A tyrosine sits on a loop between two strands of our target, the bacterial putative peroxiredoxin Bcp, in a site that mixes aromatic side chains with positive charges. A 67-residue minibinder lays two helices across it. Every structure and change in binding here is computed, not measured.

Target: MNKIKAGDKAPIFNAKNQDNKDISLYSFGNKTIILYFYPKDMTKGCTIENKEFSELIKEFDILDAVIIGISPDSIESHKKFITKENLKQMLISDSTKEIANSYGVWVEKSMYGRKYMGILRSTFIIKDGIIKEAFYNVKSSGHAEKILNMLKNF

Starting binder: MPINPPNSAEARRQLRQELEDLRDFQRELRQARRSAGPGQQEEIDDAMDDLDDIIRQLRRALRQLDQ

Each variant is compared with the parent sequence, the best design so far. Mutated residues always belong to the binder, and their contact partners to the target.

Q: The binder's Glu42, on helix 2, forms a salt bridge with the target's Arg121, hydrogen-bonds to Ser140 and rests against Lys139. What does E42L do?

A: Computed binding holds about level, and the parent sequence stays. Leucine finds no lasting partner, suggesting that those polar contacts add little overall.

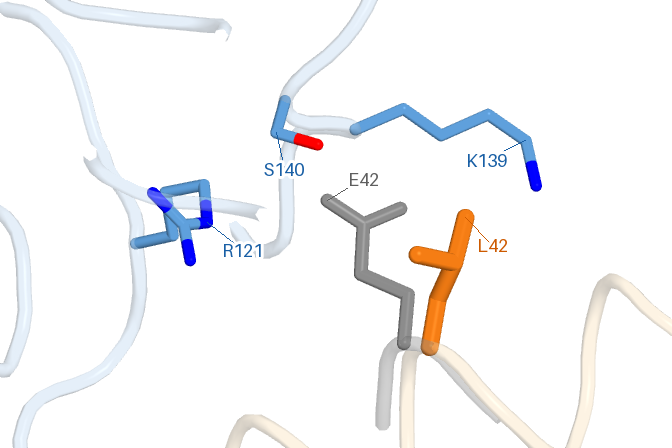
E42L beside Arg121, Lys139 and Ser140, with the old side chain gray, the new one orange and target residues blue. Throughout, dashed lines are the polar contacts of just the one model drawn; a bond that most other predictions lack is treated as absent in the text.

Q: On helix 2, Glu43 pairs with Lys139, Ile44 touches Tyr112, and Asp46 meets Pro39 and Arg121. What about E43D, I44W and D46W?

A: This is a far poorer predicted binder, with no reliable placement on the target. Two tryptophans may be too bulky here.

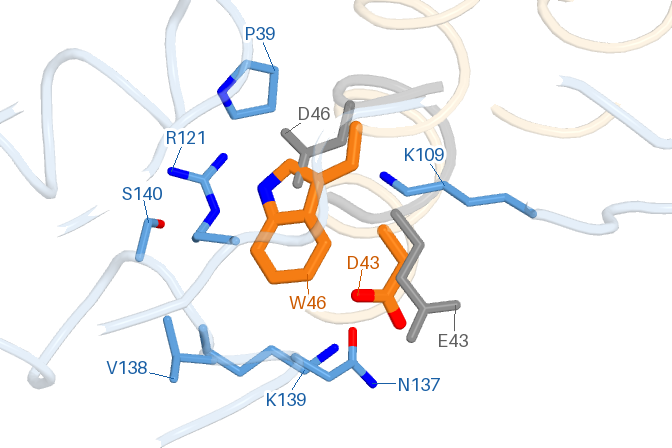
D46W and E43D overlaid on the parent's pose, near target Pro39, Arg121 and Lys139.

Q: Helix 1's Phe25 lies against Arg114 and Tyr116, and Ala32 against Tyr112, while helix 2's Ala47 meets Met111 and Tyr116. How do F25E, A32K and A47M fare?

A: Computed binding goes down sharply, and the complex becomes uncertain. Added charge and bulk probably disrupt a close hydrophobic fit.

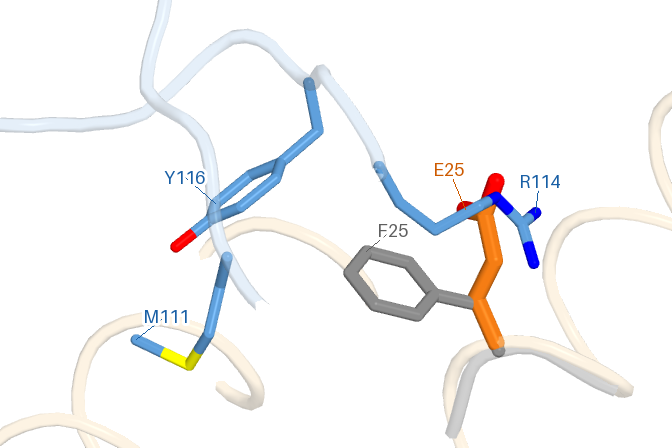
F25E overlaid on the parent's pose, near target Met111, Arg114 and Tyr116.

Q: Asp50, on helix 2, forms a salt bridge with Lys109, hydrogen-bonds to the Ile119 backbone and nestles against Tyr116 and Gly118. What if D50Y joins E42K and E43N, which replace the acids facing Arg121 and Lys139?

A: The variant is a much poorer predicted binder, lacking a convincing docked position. Losing three acids and gaining a lysine likely suits this positive surface badly.

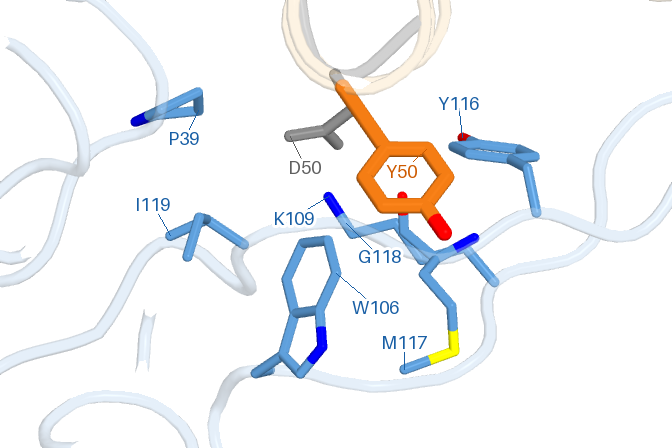
D50Y overlaid on the parent's pose, near target Lys109, Tyr116 and Ile119.

Q: Ile54, on helix 2, only grazes Tyr116 and Met117. Does I54L matter?

A: Computed binding is essentially unchanged, so the mutation is left out. Leucine reaches Trp106, but that contact brings no evident gain.

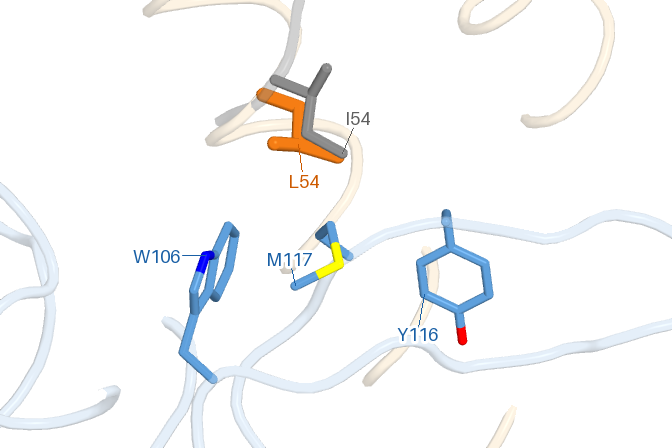
I54L beside target Trp106, Tyr116 and Met117.

Q: Helix 1's Glu28 forms a salt bridge with Arg114, while helix 2's Pro38 has no regular partner. What happens when E28F and P38G accompany I54L?

A: Computed binding goes up, and all three enter the parent sequence. Phe28 settles against Tyr112, Gly38 stays off the target, and Leu54 brushes Trp106, Tyr116 and Met117. Since I54L alone changes little, the new aromatic contact is a plausible cause, though removing a helical proline could also help.

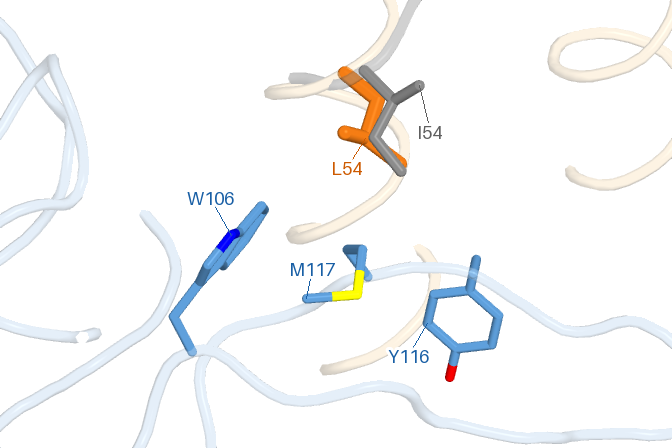
I54L in this combination, with target Trp106, Tyr116 and Met117.

Q: Along helix 2, Gln40 skims Tyr112, Asp50 pairs with Lys109, and Asp52 touches the target's Lys40. What comes of Q40I, D50K and D52W?

A: Computed binding goes down steeply, leaving no trustworthy arrangement. One suspect is repulsion between the new lysine and Lys109.

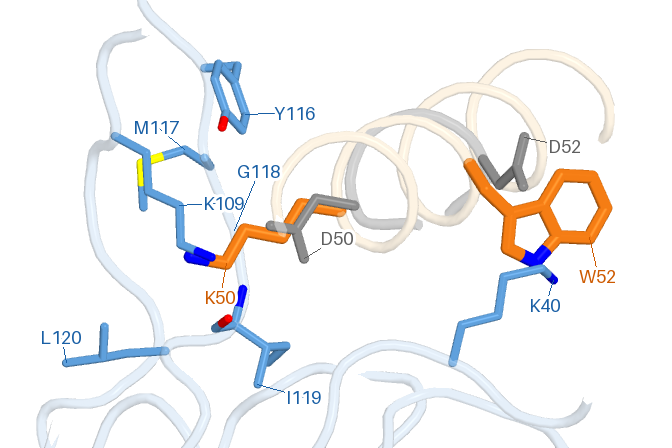
D52W and D50K overlaid on the parent's pose, near target Lys40, Lys109 and Tyr116.

Q: What about Q40M alone, replacing the glutamine that skims Tyr112?

A: It is about as good a predicted binder, and is not retained. Methionine leans on Tyr112, but the binder's Asp46 loses contact with Pro39, perhaps offsetting any gain.

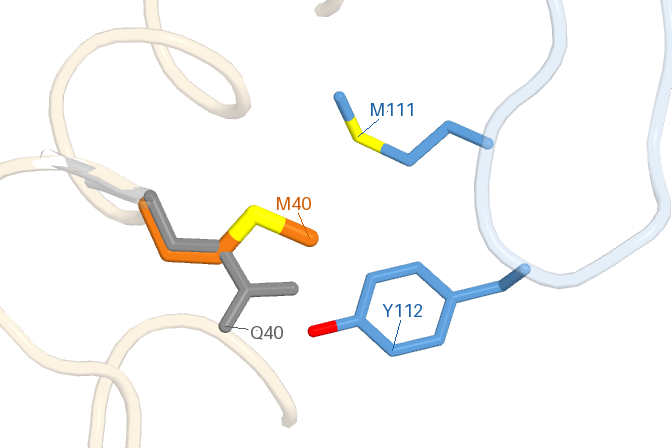
Q40M beside target Met111 and Tyr112.

Q: Helix 2's Asp49 touches Lys40 and hydrogen-bonds to Thr43, while Asp46 and Asp50 pair with Arg121 and Lys109. How do D46E, D49K and D50I turn out?

A: They make a far poorer predicted binder whose position is unresolved. Isoleucine cannot reproduce Asp50's polar bonds, and the added lysine may repel the target's Lys40.

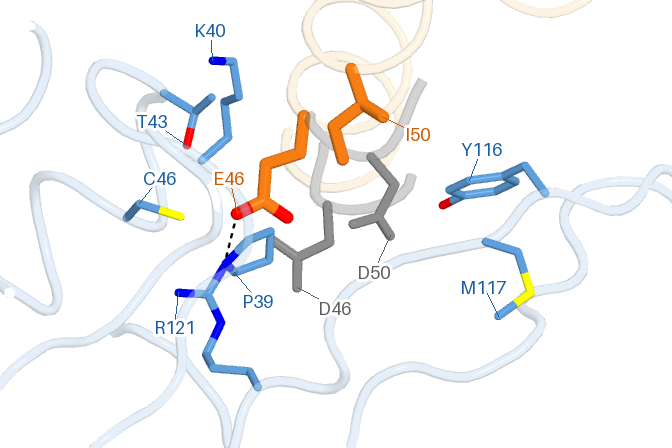
D50I and D46E near target Pro39, Tyr116 and Arg121.

Q: What if D49G simply removes the side chain that meets Lys40 and Thr43?

A: The result is a better predicted binder and becomes the parent sequence. Gly49 keeps only a glancing contact with Lys40, so the contacts do not explain the gain. Perhaps aspartate costs more to strip of water than its hydrogen bond repays.

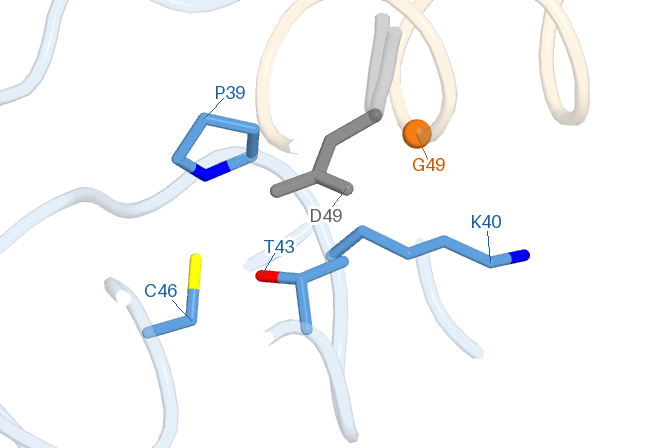
D49G beside target Pro39, Lys40 and Thr43.

Q: Helix 1's Leu29 rests on Met111 and Tyr112. Glu43 now grazes Met111, Asp50 still holds Lys109, and Leu54 meets Trp106 and Met117. What follows from L29F, E43Q, D50S and L54F?

A: Computed binding goes down a long way, and no dependable complex emerges. Serine gives up the salt bridge, and the two rings may crowd the interface.

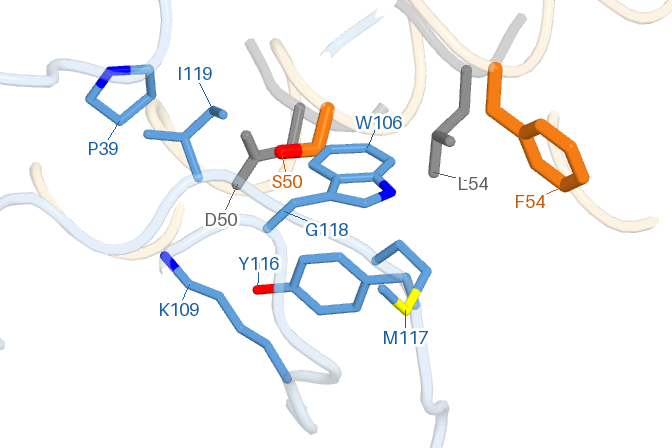
D50S and L54F near target Trp106, Lys109 and Met117.

Q: L29W, D46W and D50Y put aromatics where the binder meets Met111, Arg121 and Lys109, respectively. What is the effect?

A: The variant is a much poorer predicted binder, and it shifts on the target. Trp29 extends to Arg114 and Tyr116, Trp46 reaches Trp106 and the Met117 backbone, and Tyr50 lies on Tyr116 and Met117. These contacts apparently cannot replace both aspartate salt bridges and the packing lost by the binder's Phe25 and Ile44.

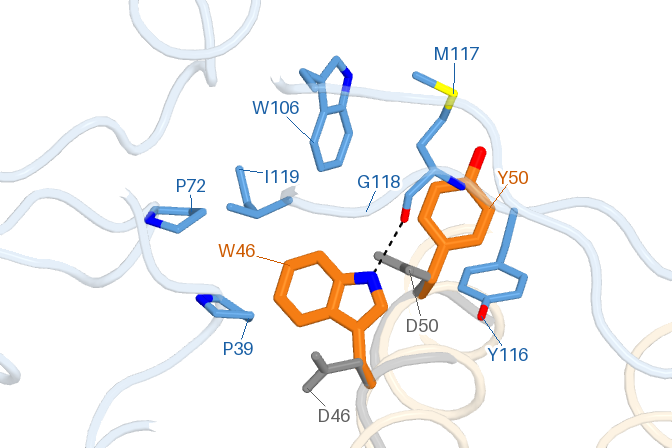
D46W and D50Y near target Trp106, Tyr116 and Met117, with the old binder overlaid on the new pose.

Q: Leu29 and Ile44 both contact Tyr112, while helix 2's Asp52 and Gln57 lightly touch Lys40 and Lys97. How about L29W, I44Y, D52W and Q57W?

A: Computed binding goes down heavily, with the docking left in doubt. Asp50 is intact, so excess bulk, perhaps around Tyr112, seems enough to spoil the fit.

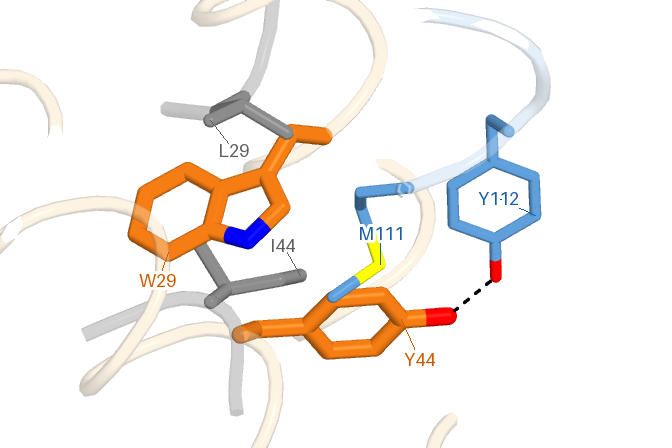
L29W and I44Y beside target Met111 and Tyr112.

Q: Helix 1's Leu22 has no stable target contact, whereas Asp50 engages Lys109 and Ile119, and Leu54 meets Trp106 and Met117. What do L22Q, D50T and L54M do?

A: They yield a far poorer predicted binder. Thr50 merely brushes Met117 and Gly118, Gln22 and Met54 lack partners, and the binder's Leu51 leaves Tyr116. Losing the aspartate's bonds probably loosens helix 2's hold.

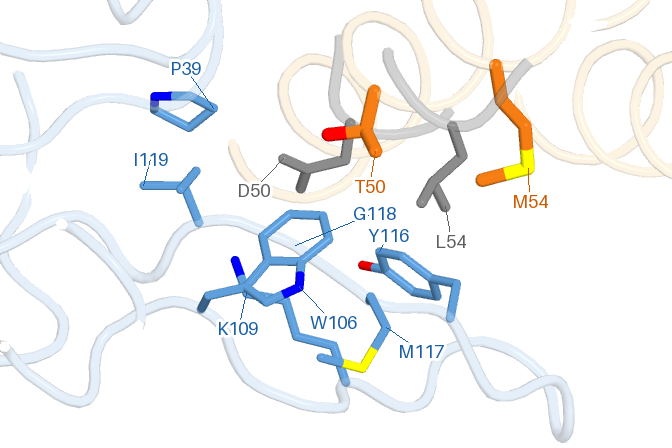
D50T and L54M near target Trp106, Lys109, Met117 and Gly118.

Q: And D50P alone, at the residue bonded to Lys109 and Ile119?

A: Computed binding goes down greatly. Proline scarcely reaches Met117 and Gly118, and the binder's Phe25, Ile44 and Ala47 each lose a contact. This supports Asp50 as an anchor, although proline may also distort the helix.

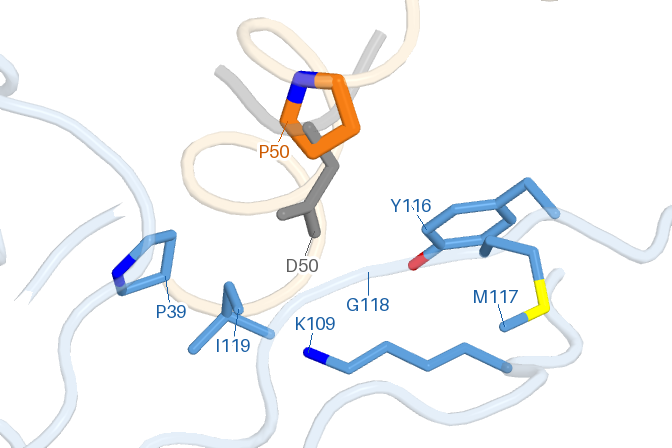
D50P near target Lys109, Gly118 and Ile119.

Q: Leu29 sits against Met111 and Tyr112, Glu42 bonds to Arg121 and Ser140, and helix 2's Arg56 grazes Pro72 and Ser95. Where do L29K, E42M and R56E lead?

A: To a much poorer predicted binder with no clear binding mode. Since position 42 tolerated leucine earlier, placing lysine in the hydrophobic patch seems a likelier cause than E42M, though R56E may contribute.

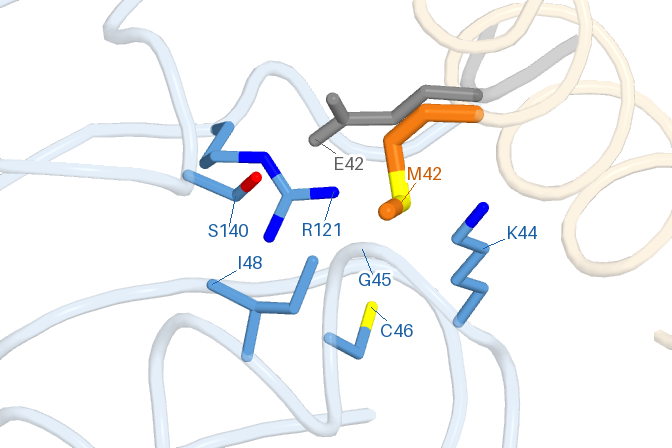
E42M overlaid on the parent's pose, near target Lys44, Arg121 and Ser140.

Q: Asn4, in a loop, and Arg60, on helix 2, have no lasting target partners. Gln40 skims Tyr112, and Glu42 bonds to Arg121 and Ser140. What about N4P, Q40M, E42L and R60E?

A: Computed binding goes up, and all four are kept. Met40 lies against Met111 and Tyr112, Leu42 meets the target's Lys44, and the binder's Arg56 gains a hydrogen bond to the Ser95 backbone. Q40M and E42L each changed little alone in earlier parent sequences, so the gain may reflect their combined packing, the changed background or the other two mutations.

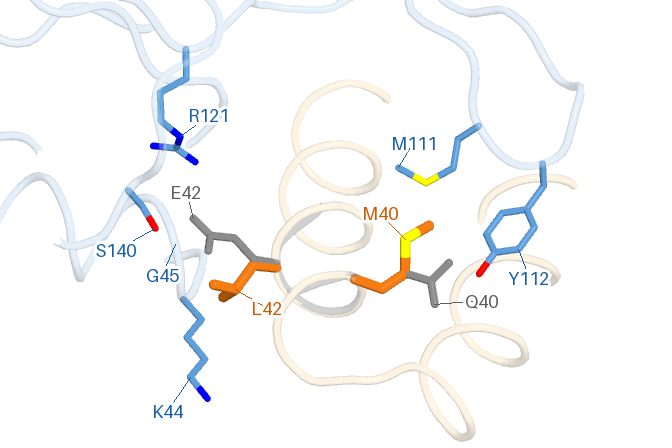
E42L and Q40M near target Lys44, Met111, Tyr112 and Arg121.

This last variant is the best overall and a far better predicted binder than the start. It carries N4P, E28F, P38G, Q40M, E42L, D49G, I54L and R60E, and its interface is modelled with confidence.

Final binder: MPIPPPNSAEARRQLRQELEDLRDFQRFLRQARRSAGGGMQLEIDDAMGDLDDLIRQLREALRQLDQ

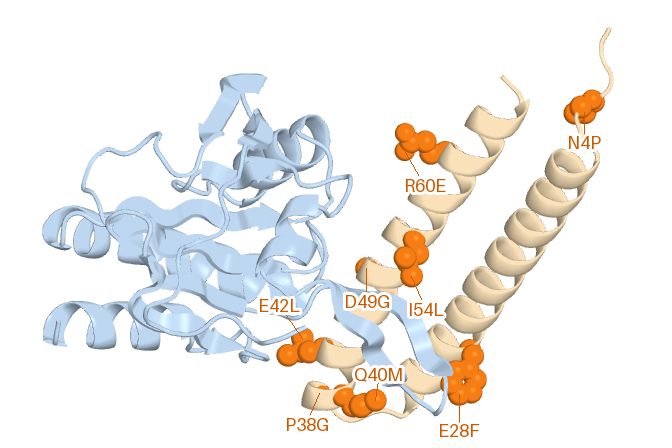
The final complex, with the target pale blue, the binder pale orange and side chains that differ from the start as orange spheres.

The predictions favor a hydrophobic cover for the target's Met111, Tyr112 and Tyr116. The binder supplies it with phenylalanines at 25 and 28, medium-sized nonpolar side chains at 29, 40, 44 and 51, and alanines at 32 and 47, while Leu54 meets Trp106 nearby.

They also favor precisely placed acids. The binder's Asp50 has the strongest case, since every variant replacing it is a far poorer predicted binder. Asp46 and Asp53 add salt bridges to Arg121 and Lys97, though neither is tested alone. Other acids are dispensable: position 42 accepts leucine, and 49 does better as glycine. Judging mostly from combined mutations, the things to avoid are losing Asp50, putting charges into the hydrophobic patch, adding lysines opposite the target's positive residues, and crowding the interface with several large aromatics.